Target, the Veg protein from Bacillota: MEKNRTLASIKRDLEGHVGEKVTLRANGGRKKILVNNGVLEGVYPSIFVVRLESDTQRTVTYSYSDVLTKTVQLYFAG

Starting antibody Fv: VH: EVKLEESGGGLVQPGGSMKLSCVASGITFSKSWMSWVRQSPEKGLEWVAEIYTKATDYATHYAASVKGRFTISRDDSKSSVYLQMNNLRPEDTGIYYCTTPRPGGGMLEYWGQGTSLTVSS VL: DIVLTQSPASLAVSLGQRATISCRASESFGPRSSQLMNWFQQRPGQPPKLLIYAASKLESGVPARFSGSGSGTDFSLNIHPMEEDDTAMYFCQQILQLPYTFGGGTKLEIK

The predicted pose of the binder on its target:
């Protein structure tokens, strides 16, 4: 039995973490891994938004497909 | 039913101070971040400040036009958010709305009725 | 800062007709970020009320005669058919980056 994740289930999981600190590990291309800390600011129909701790004027956006394919991985403290 | 009720506005001279309050009900306040948005005829709607929750050690962000003069704070035991405004200027005149930003976990974005601030000599 | 330019500034529309309000952003939203545009309605004497989020999704309780669309720099709000209750100011808002900014507003009224 393998894990069954869907875009809807990923969105639902993230909805429970809105307002929490998160660490993002993302593939930046050209074998570059980007690690960012921030706050999960919002969960929208097709994307979610993280506000960066390093520059609080900035956000990054990812799709639920990015999570499903592990293009971005999210780690919550709690 | 979510309700946000602002208070504390009024008339103040330039250089003066004022503290706005907003009491929330119908939400899990301790898990909701809060913000202030103001509205004036000259500048329209302007985001002013936001304050996050205990999970971020109450992180705050401010619009450049108010940074250093305004301080947002909250008291979770009173379901209240505050805006301390110092060194007020005529351009700070407007209606100040308390808002719950972003329905992210199914929460709907809500606005209070607003409280009026006039900064005039 | 991202500047949102709404047009027209004022619009009068006959009952039952179509009203279209434009919002142009000073920076392009990426393909996935076009959902970071909202529309608000403000009736006289009332606070703003969320109508449309994620560029095209209706907020709970908003009639189906409202619709939103757009991507890149160009977004629009459409109202069809126009009804008396729709007399209000309409604002777009971007939440792509701080500071969150609003359009200058469009006054919509019955002709």
């Amino acid at each position: 039995m393998e894990k069954n994740r869907t875009l809807a289930s990923i969105k639902r999981d993230l909805e429970g973490h809105v307002g929490e600190k998160v660490t993002l590990r993302a593939n930046g291309g050209r074998k570059k891994i980007l690690v960012n800390n921030g706050v999960l600011e919002g969960v929208y129909p097709s994307i979610f938004v993280v506000r960066l701790e390093s520059d609080t004027q900035r956000t990054v956006t990812y799709s639920y497909s990015d999570v499903l394919t592990k293009t971005v991985q999210l780690y919550f403290a709690g | 039913e979510v309700k946000l009720e602002e208070s504390g506005g009024g008339l103040v001279q330039p250089g003066g101070s004022m503290k706005l309050s907003c009491v929330a009900s119908g939400i899990t306040f301790s898990k909701s971040w809060m913000s202030w948005v103001r509205q004036s005829p000259e500048k329209g709607l302007e985001w002013v400040a936001e304050i996050y929750t205990k999970a971020t050690d109450y992180a705050t962000h401010y619009a450049a036009s108010v940074k250093g003069r305004f301080t947002i704070s909250r008291d979770d035991s009173k379901s209240s958010v505050y805006l301390q405004m110092n060194n007020l200027r005529p351009e700070d005149t407007g209606i100040y709305y308390c808002t719950t930003p972003r329905p992210g976990g199914g929460m709907l974005e809500y606005w209070g009725q607003g409280t009026s601030l006039t900064v005039s000599s | 800062d991202i500047v949102l330019t709404q047009s027209p500034a004022s619009l009068a529309v006959s009952l039952g007709q179509r009203a279209t309000i434009s919002c142009r952003a000073s920076e392009s939203f990426g393909p996935r970020s076009s959902q970071l545009m909202n529309w608000f309605q403000q009736r006289p004497g009332q606070p703003p009320k969320l109508l449309i989020y994620a560029a095209s999704k209706l907020e709970s309780g908003v009639p189906a005669r409202f619709s939103g669309s757009g991507s890149g720099t160009d977004f629009s709000l459409n109202i069809h058919p126009m009804e008396e209750d729709d007399t209000a100011m309409y604002f777009c808002q971007q939440i792509l980056q701080l500071p969150y900014t609003f359009g200058g507003g469009t006054k919509l009224e019955i002709k």

The site lay mainly on the target's strands and the loops joining them. It offered nonpolar side chains at V39, Y44, P45, I47 and V49, and charged ones at K21, E41, R51 and R58, with D66 on a helix. Residues are numbered sequentially along each chain, not by an antibody scheme. Binder residues carry the prefix VH or VL, and those without one belong to the target. The parent is the best design at the time of each swap.

All structures and outcomes here are computed predictions, and none was checked by experiment.

## Variant 1: VL K57S

VL K57S, in CDR-L2, probably left the binder holding the target more tightly. The starting design had no reliable placement on the target, whereas this variant settled into one, with VL S57 just brushing P45. So faint a contact hardly explains the gain. Removing a long, charged lysine from beside a nonpolar proline may have mattered more than adding the serine. This variant became the parent.

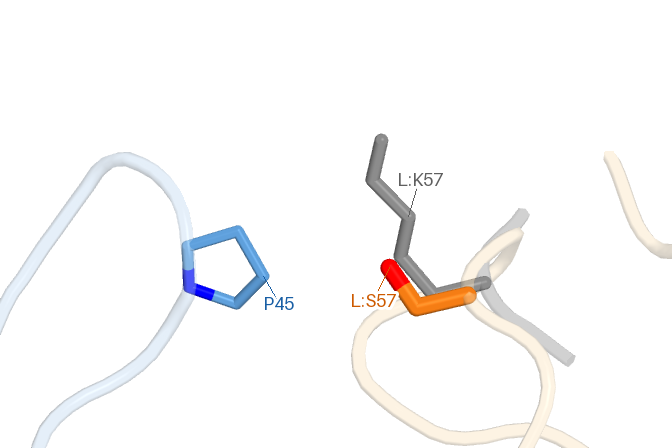
VL K57S beside target P45, with the old side chain in gray, the new one in orange and target residues in blue. Here and below, any dashes link polar atoms that lie close in one sampled model; the text counts only contacts that most of the models share.

## Variant 2: VL Q35L

The VL Q35L variant, altered in CDR-L1, was predicted to be a far worse binder than the parent. VL Q35 had rested against P45, S46 and I47 and hydrogen-bonded to S46, including its backbone. With leucine, the complex had no dependable arrangement. Leucine is similar in size but has no amide, so the lost hydrogen bonds were the likely cost. The glutamine stayed.

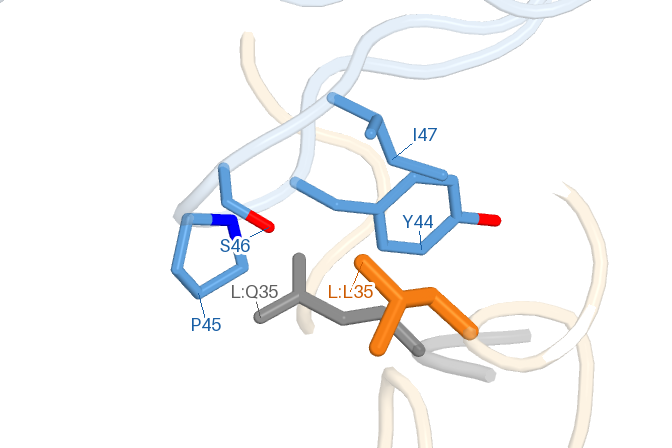
VL Q35L with target Y44, P45, S46 and I47.

## Variant 3: VL S33E

When VL S33E was modeled in CDR-L1, the stability of the complex was essentially unaffected. The serine had grazed I47 and T61, and the glutamate grazed only T61, finding no charged partner. Elsewhere, VL R32 gained contact with I47, while VH W33 lost contact with V18 and E41. The position appeared peripheral enough to accept a charge without profiting from it, and the swap was not kept.

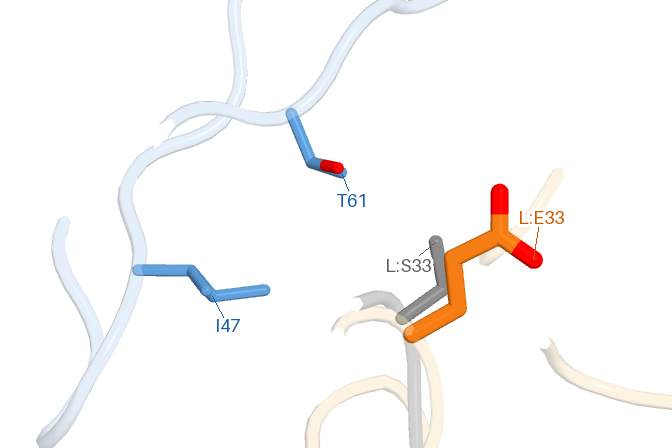
VL S33E with target I47 and T61.

## Variant 4: VH W33T

VH W33T, in CDR-H1, probably left the binder holding the target about as tightly as before. The tryptophan had lain against V18, G19 and E41, while the much smaller threonine made no consistent contact. Those contacts apparently contributed little in this parent, a reminder that a large aromatic residue at an interface need not be an anchor. The parent was unchanged.

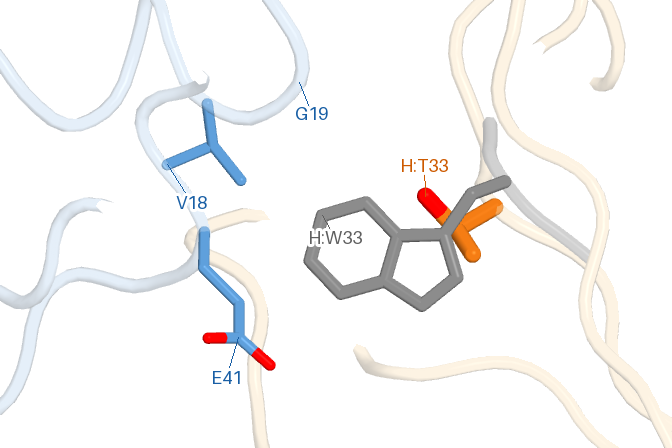
VH W33T with target V18, G19 and E41.

## Variant 5: VH W33M and VH A55E

The variant combining VH W33M in CDR-H1 with VH A55E in CDR-H2 was predicted to bind far worse than the parent. It had no well-defined position on the target. Previously, VH W33 had met V18, G19 and E41, and VH A55 had lightly touched G19, E20 and K21.

The tolerance of threonine at VH 33 casts some suspicion on the new glutamate, which would add bulk and negative charge near E20. Neither swap was tried alone, however, so the cause remained open. Both were dropped.

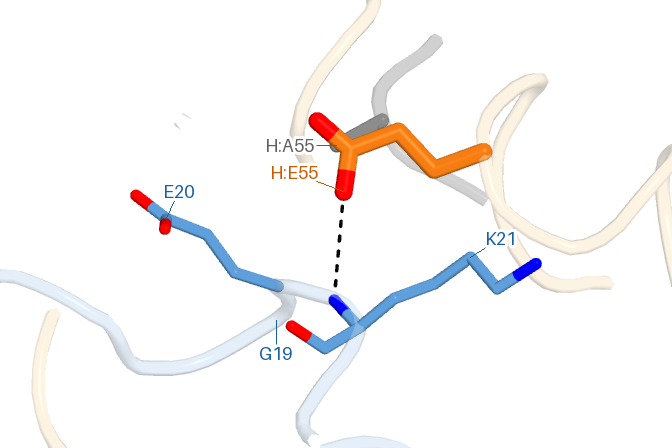
VH A55E with target G19, E20 and K21.

## Variant 6: VL P99Y

When VL P99Y was modeled in CDR-L3, the complex was strongly destabilized. The proline had made no lasting target contact, yet with tyrosine the binder could not be placed reliably. Direct contacts did not explain this. Proline restricts the backbone and may have held the loop in shape, or the tyrosine ring may simply have lacked room. The proline was retained.

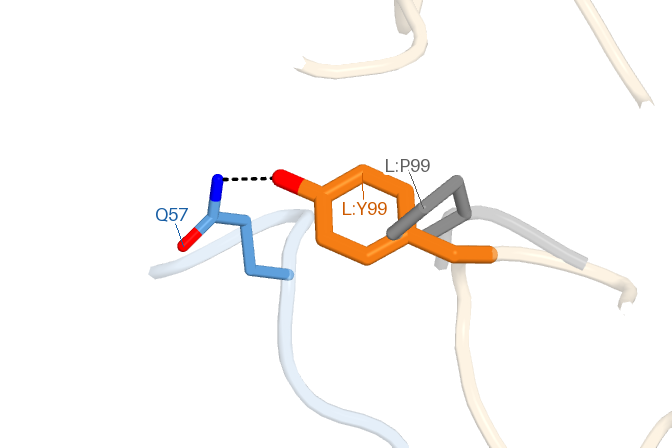
VL P99Y with target Q57.

## Variant 7: VL L98R

VL L98R, in CDR-L3, probably left the strength of binding about where it was. The leucine had leaned against R51. Arginine kept that contact and added a salt bridge to E41 and a hydrogen bond to the T56 backbone, but it also brought its positive charge close to that of R51. Attraction and repulsion may have roughly canceled. The swap was not carried forward.

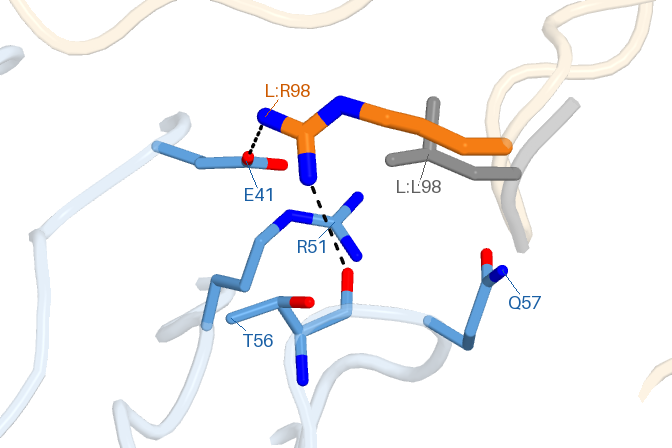
VL L98R with target E41, R51, T56 and Q57.

## Variant 8: VL L36Y

The VL L36Y variant, altered in CDR-L1, was predicted to be a much weaker binder than the parent. VL L36 had nestled against Y44, I47 and V49, a hydrophobic patch well suited to an aliphatic side chain. Tyrosine left no trustworthy binding arrangement, plausibly because its rigid ring and hydroxyl did not fit that space. The leucine stayed.

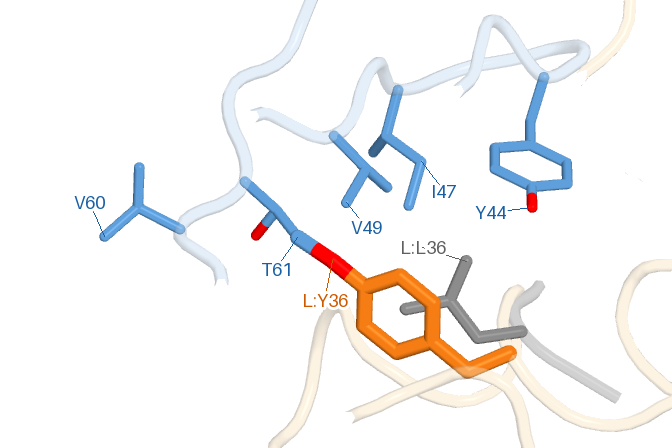
VL L36Y with target Y44, I47, V49, V60 and T61.

## Variant 9: VL L36I

When VL L36I was modeled, the complex was greatly destabilized. The defined fit of leucine against Y44, I47 and V49 gave way to an uncertain placement of the whole binder. Isoleucine matches leucine in size and nonpolar character but branches closer to the backbone. Together with the tyrosine result, this suggested that the position depended on shape as well as hydrophobicity. This swap was also discarded.

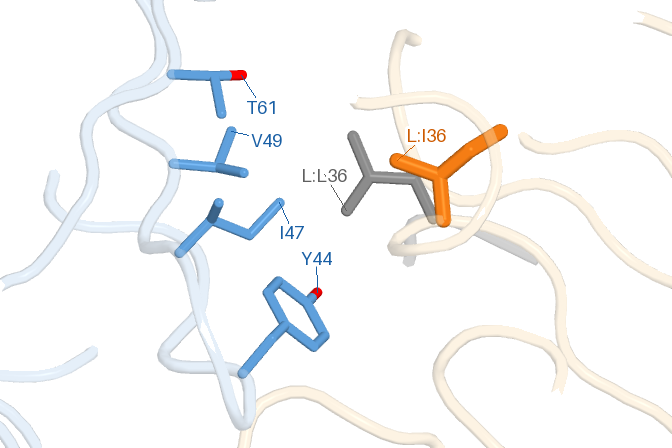
VL L36I laid onto the parent's pose, with target Y44, I47, V49 and T61.

## Variant 10: VL L98D

VL L98D probably left the binder holding the target far less tightly. Leucine's contact with R51 might have seemed an opening for a salt bridge, but the aspartate variant found no stable placement. Aspartate is short, offers little nonpolar surface and could have been repelled by E41. Leucine and arginine, both workable in this parent, could each lay a hydrocarbon stretch against R51. The parent stood.

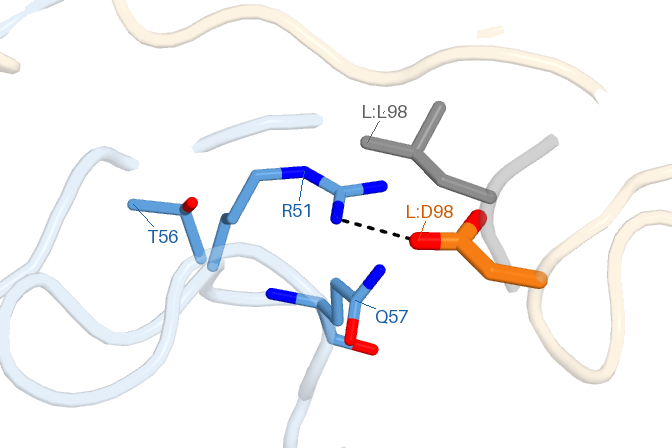
VL L98D with target R51, T56 and Q57.

## Variant 11: VH P101K

The VH P101K variant, altered in CDR-H3, was predicted to be a better binder than the parent. The proline had no persistent target contact, while the lysine reached E41 and formed a salt bridge. VL R32 also gained contact with T61, and VH W33 lost contact with V18. Unlike the arginine at VL 98, this lysine engaged E41 with no close approach to R51 evident, which may explain the benefit. This variant became the parent.

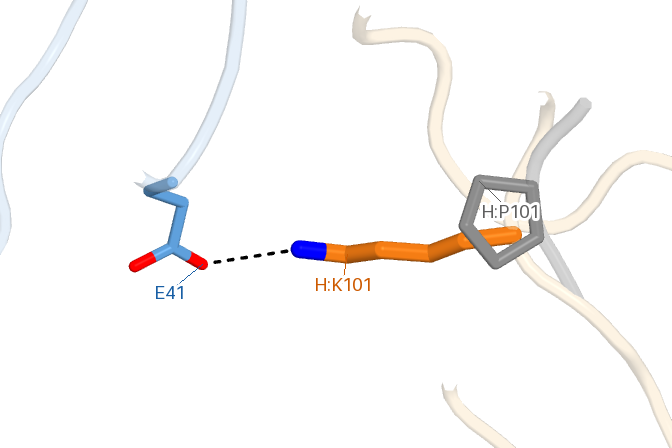
VH P101K with target E41.

## Variant 12: VH Y52R and VL S57Y

When VH Y52R in CDR-H2 and VL S57Y in CDR-L2 were modeled together, the complex was stabilized. VH Y52 had only skimmed V39, E41 and R51. The arginine hydrogen-bonded to Q57, although it sat near the like charge of R51. At VL 57, serine's faint touch on P45 became real packing by tyrosine, whose flat ring suits a proline.

The binder also shifted on the target. VH H61 now met Q57, VL L36 met T59 and VL A54 met Y44, and VH E50 no longer sat close to the like-charged E41. In exchange, VH W33 left G19, and VL Q35 lost its hydrogen bond to the S46 backbone. With so much moving, neither swap could be credited alone. Both passed into the new parent.

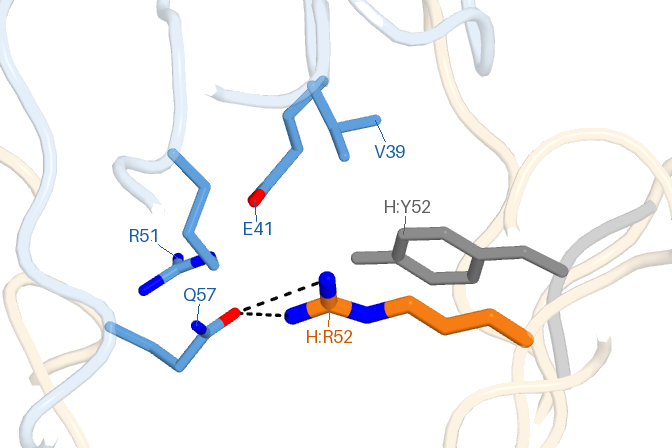
VH Y52R with target V39, E41, R51 and Q57.

## Variant 13: VL L98R

VL L98R, made in this parent, probably weakened binding greatly. After the shift, VL L98 had lain against Q57, with its backbone hydrogen-bonded to that of T56. Arginine now left the binder without a convincing placement, although the same swap had been neutral earlier. It may have lacked room in the shifted arrangement, or added too much positive charge near R51 now that VH R52 was there. The leucine was kept.

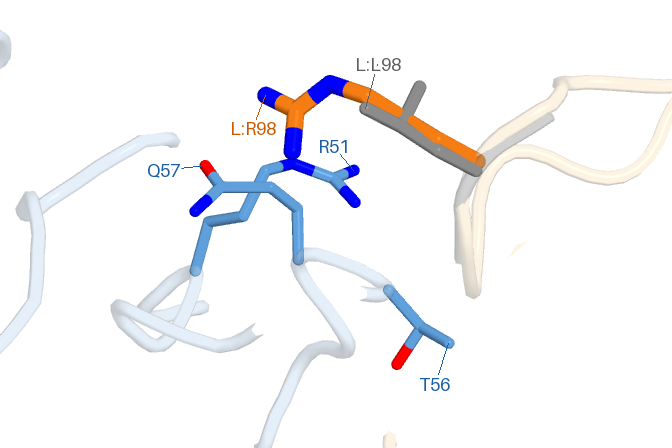
VL L98R laid onto the parent's pose, with target R51, T56 and Q57.

## Variant 14: VH P103A and VH G104P

The variant carrying VH P103A and VH G104P, both in CDR-H3, was predicted to bind about as well as the parent. Proline's packing against V18 dwindled to a light touch from alanine. VH G104 had made a backbone hydrogen bond with E41, whereas proline, which has no backbone NH, made no regular target contact. The contacts did not explain why these losses cost so little. Neither swap was kept.

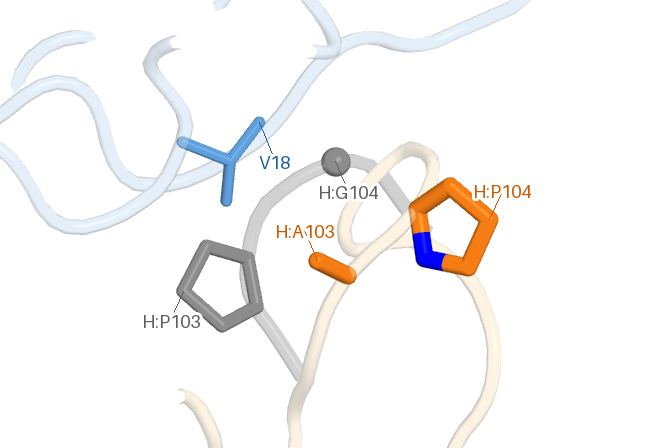
VH P103A and VH G104P with target V18, the parent laid onto the variant's pose.

## Variant 15: VH G106P

When VH G106P was modeled in CDR-H3, the complex became more stable. The glycine had made no sustained target contact, and the proline only grazed Y44, so the larger changes lay elsewhere. VH K101 traded its salt bridge with E41 for a hydrogen bond to that residue's backbone. VH G104 formed a backbone hydrogen bond with V43, and VL Y57 gained contact with I47. Proline may have stiffened the loop in a shape that suited the target's strand. The swap was kept.

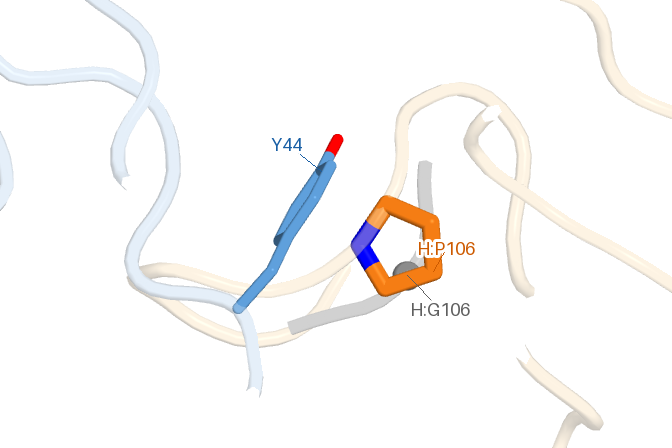
VH G106P with target Y44.

## The final design

Variant 15 was the best overall, carrying VH Y52R, VH P101K, VH G106P and VL K57Y, the last reached by way of serine. It had a well-defined modeled interface and was predicted to bind far better than the starting design.

Final sequence: VH: EVKLEESGGGLVQPGGSMKLSCVASGITFSKSWMSWVRQSPEKGLEWVAEIRTKATDYATHYAASVKGRFTISRDDSKSSVYLQMNNLRPEDTGIYYCTTKRPGGPMLEYWGQGTSLTVSS VL: DIVLTQSPASLAVSLGQRATISCRASESFGPRSSQLMNWFQQRPGQPPKLLIYAASYLESGVPARFSGSGSGTDFSLNIHPMEEDDTAMYFCQQILQLPYTFGGGTKLEIK

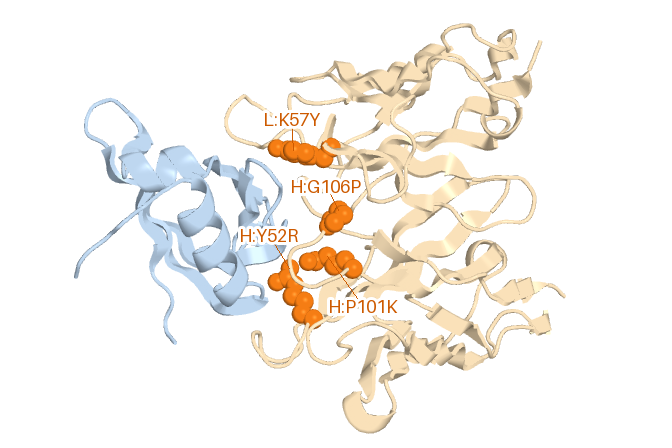
The whole final complex, with the target in pale blue, the binder in pale orange and side chains that differ from the start as orange spheres.

## What this target wants

The predictions favored nonpolar, well-fitted cover for the surface running from Y44 to V49. Leucine was preferred at VL 36, where it ended against V49, T59 and T61. Tyrosine at VL 57 covered Y44, P45 and I47 and hydrogen-bonded to the S46 backbone, with VL Y53 and VL A54 alongside. Glutamine was favored over leucine at VL 35, though this was tried only before the binder shifted.

The favored design also paired with the target's backbone. VL L98, VL L96 and VL R32 bonded to the main chain at T56, T59 and T61, respectively, while VH K101 and VH G104 did so at E41 and V43. Lysine at VH 101 and proline at VH 106 each improved predicted binding, and VH R52, bonded to Q57, arrived in a favorable pair. Salt bridges joined VH D57 to K21, VL E27 to R58 and VL R32 to D66, but their individual worth was not probed.

The predictions argued against tyrosine or even isoleucine at VL 36, tyrosine in place of VL P99, the original lysine at VL 57, and VH W33M combined with VH A55E. Charge at VL 98 was at best neutral and otherwise very costly, so leucine was the safest choice there. VL 33, VH 33 and the VH 103 and 104 pair tolerated some change, but a swap that one parent tolerated could be heavily penalized in another.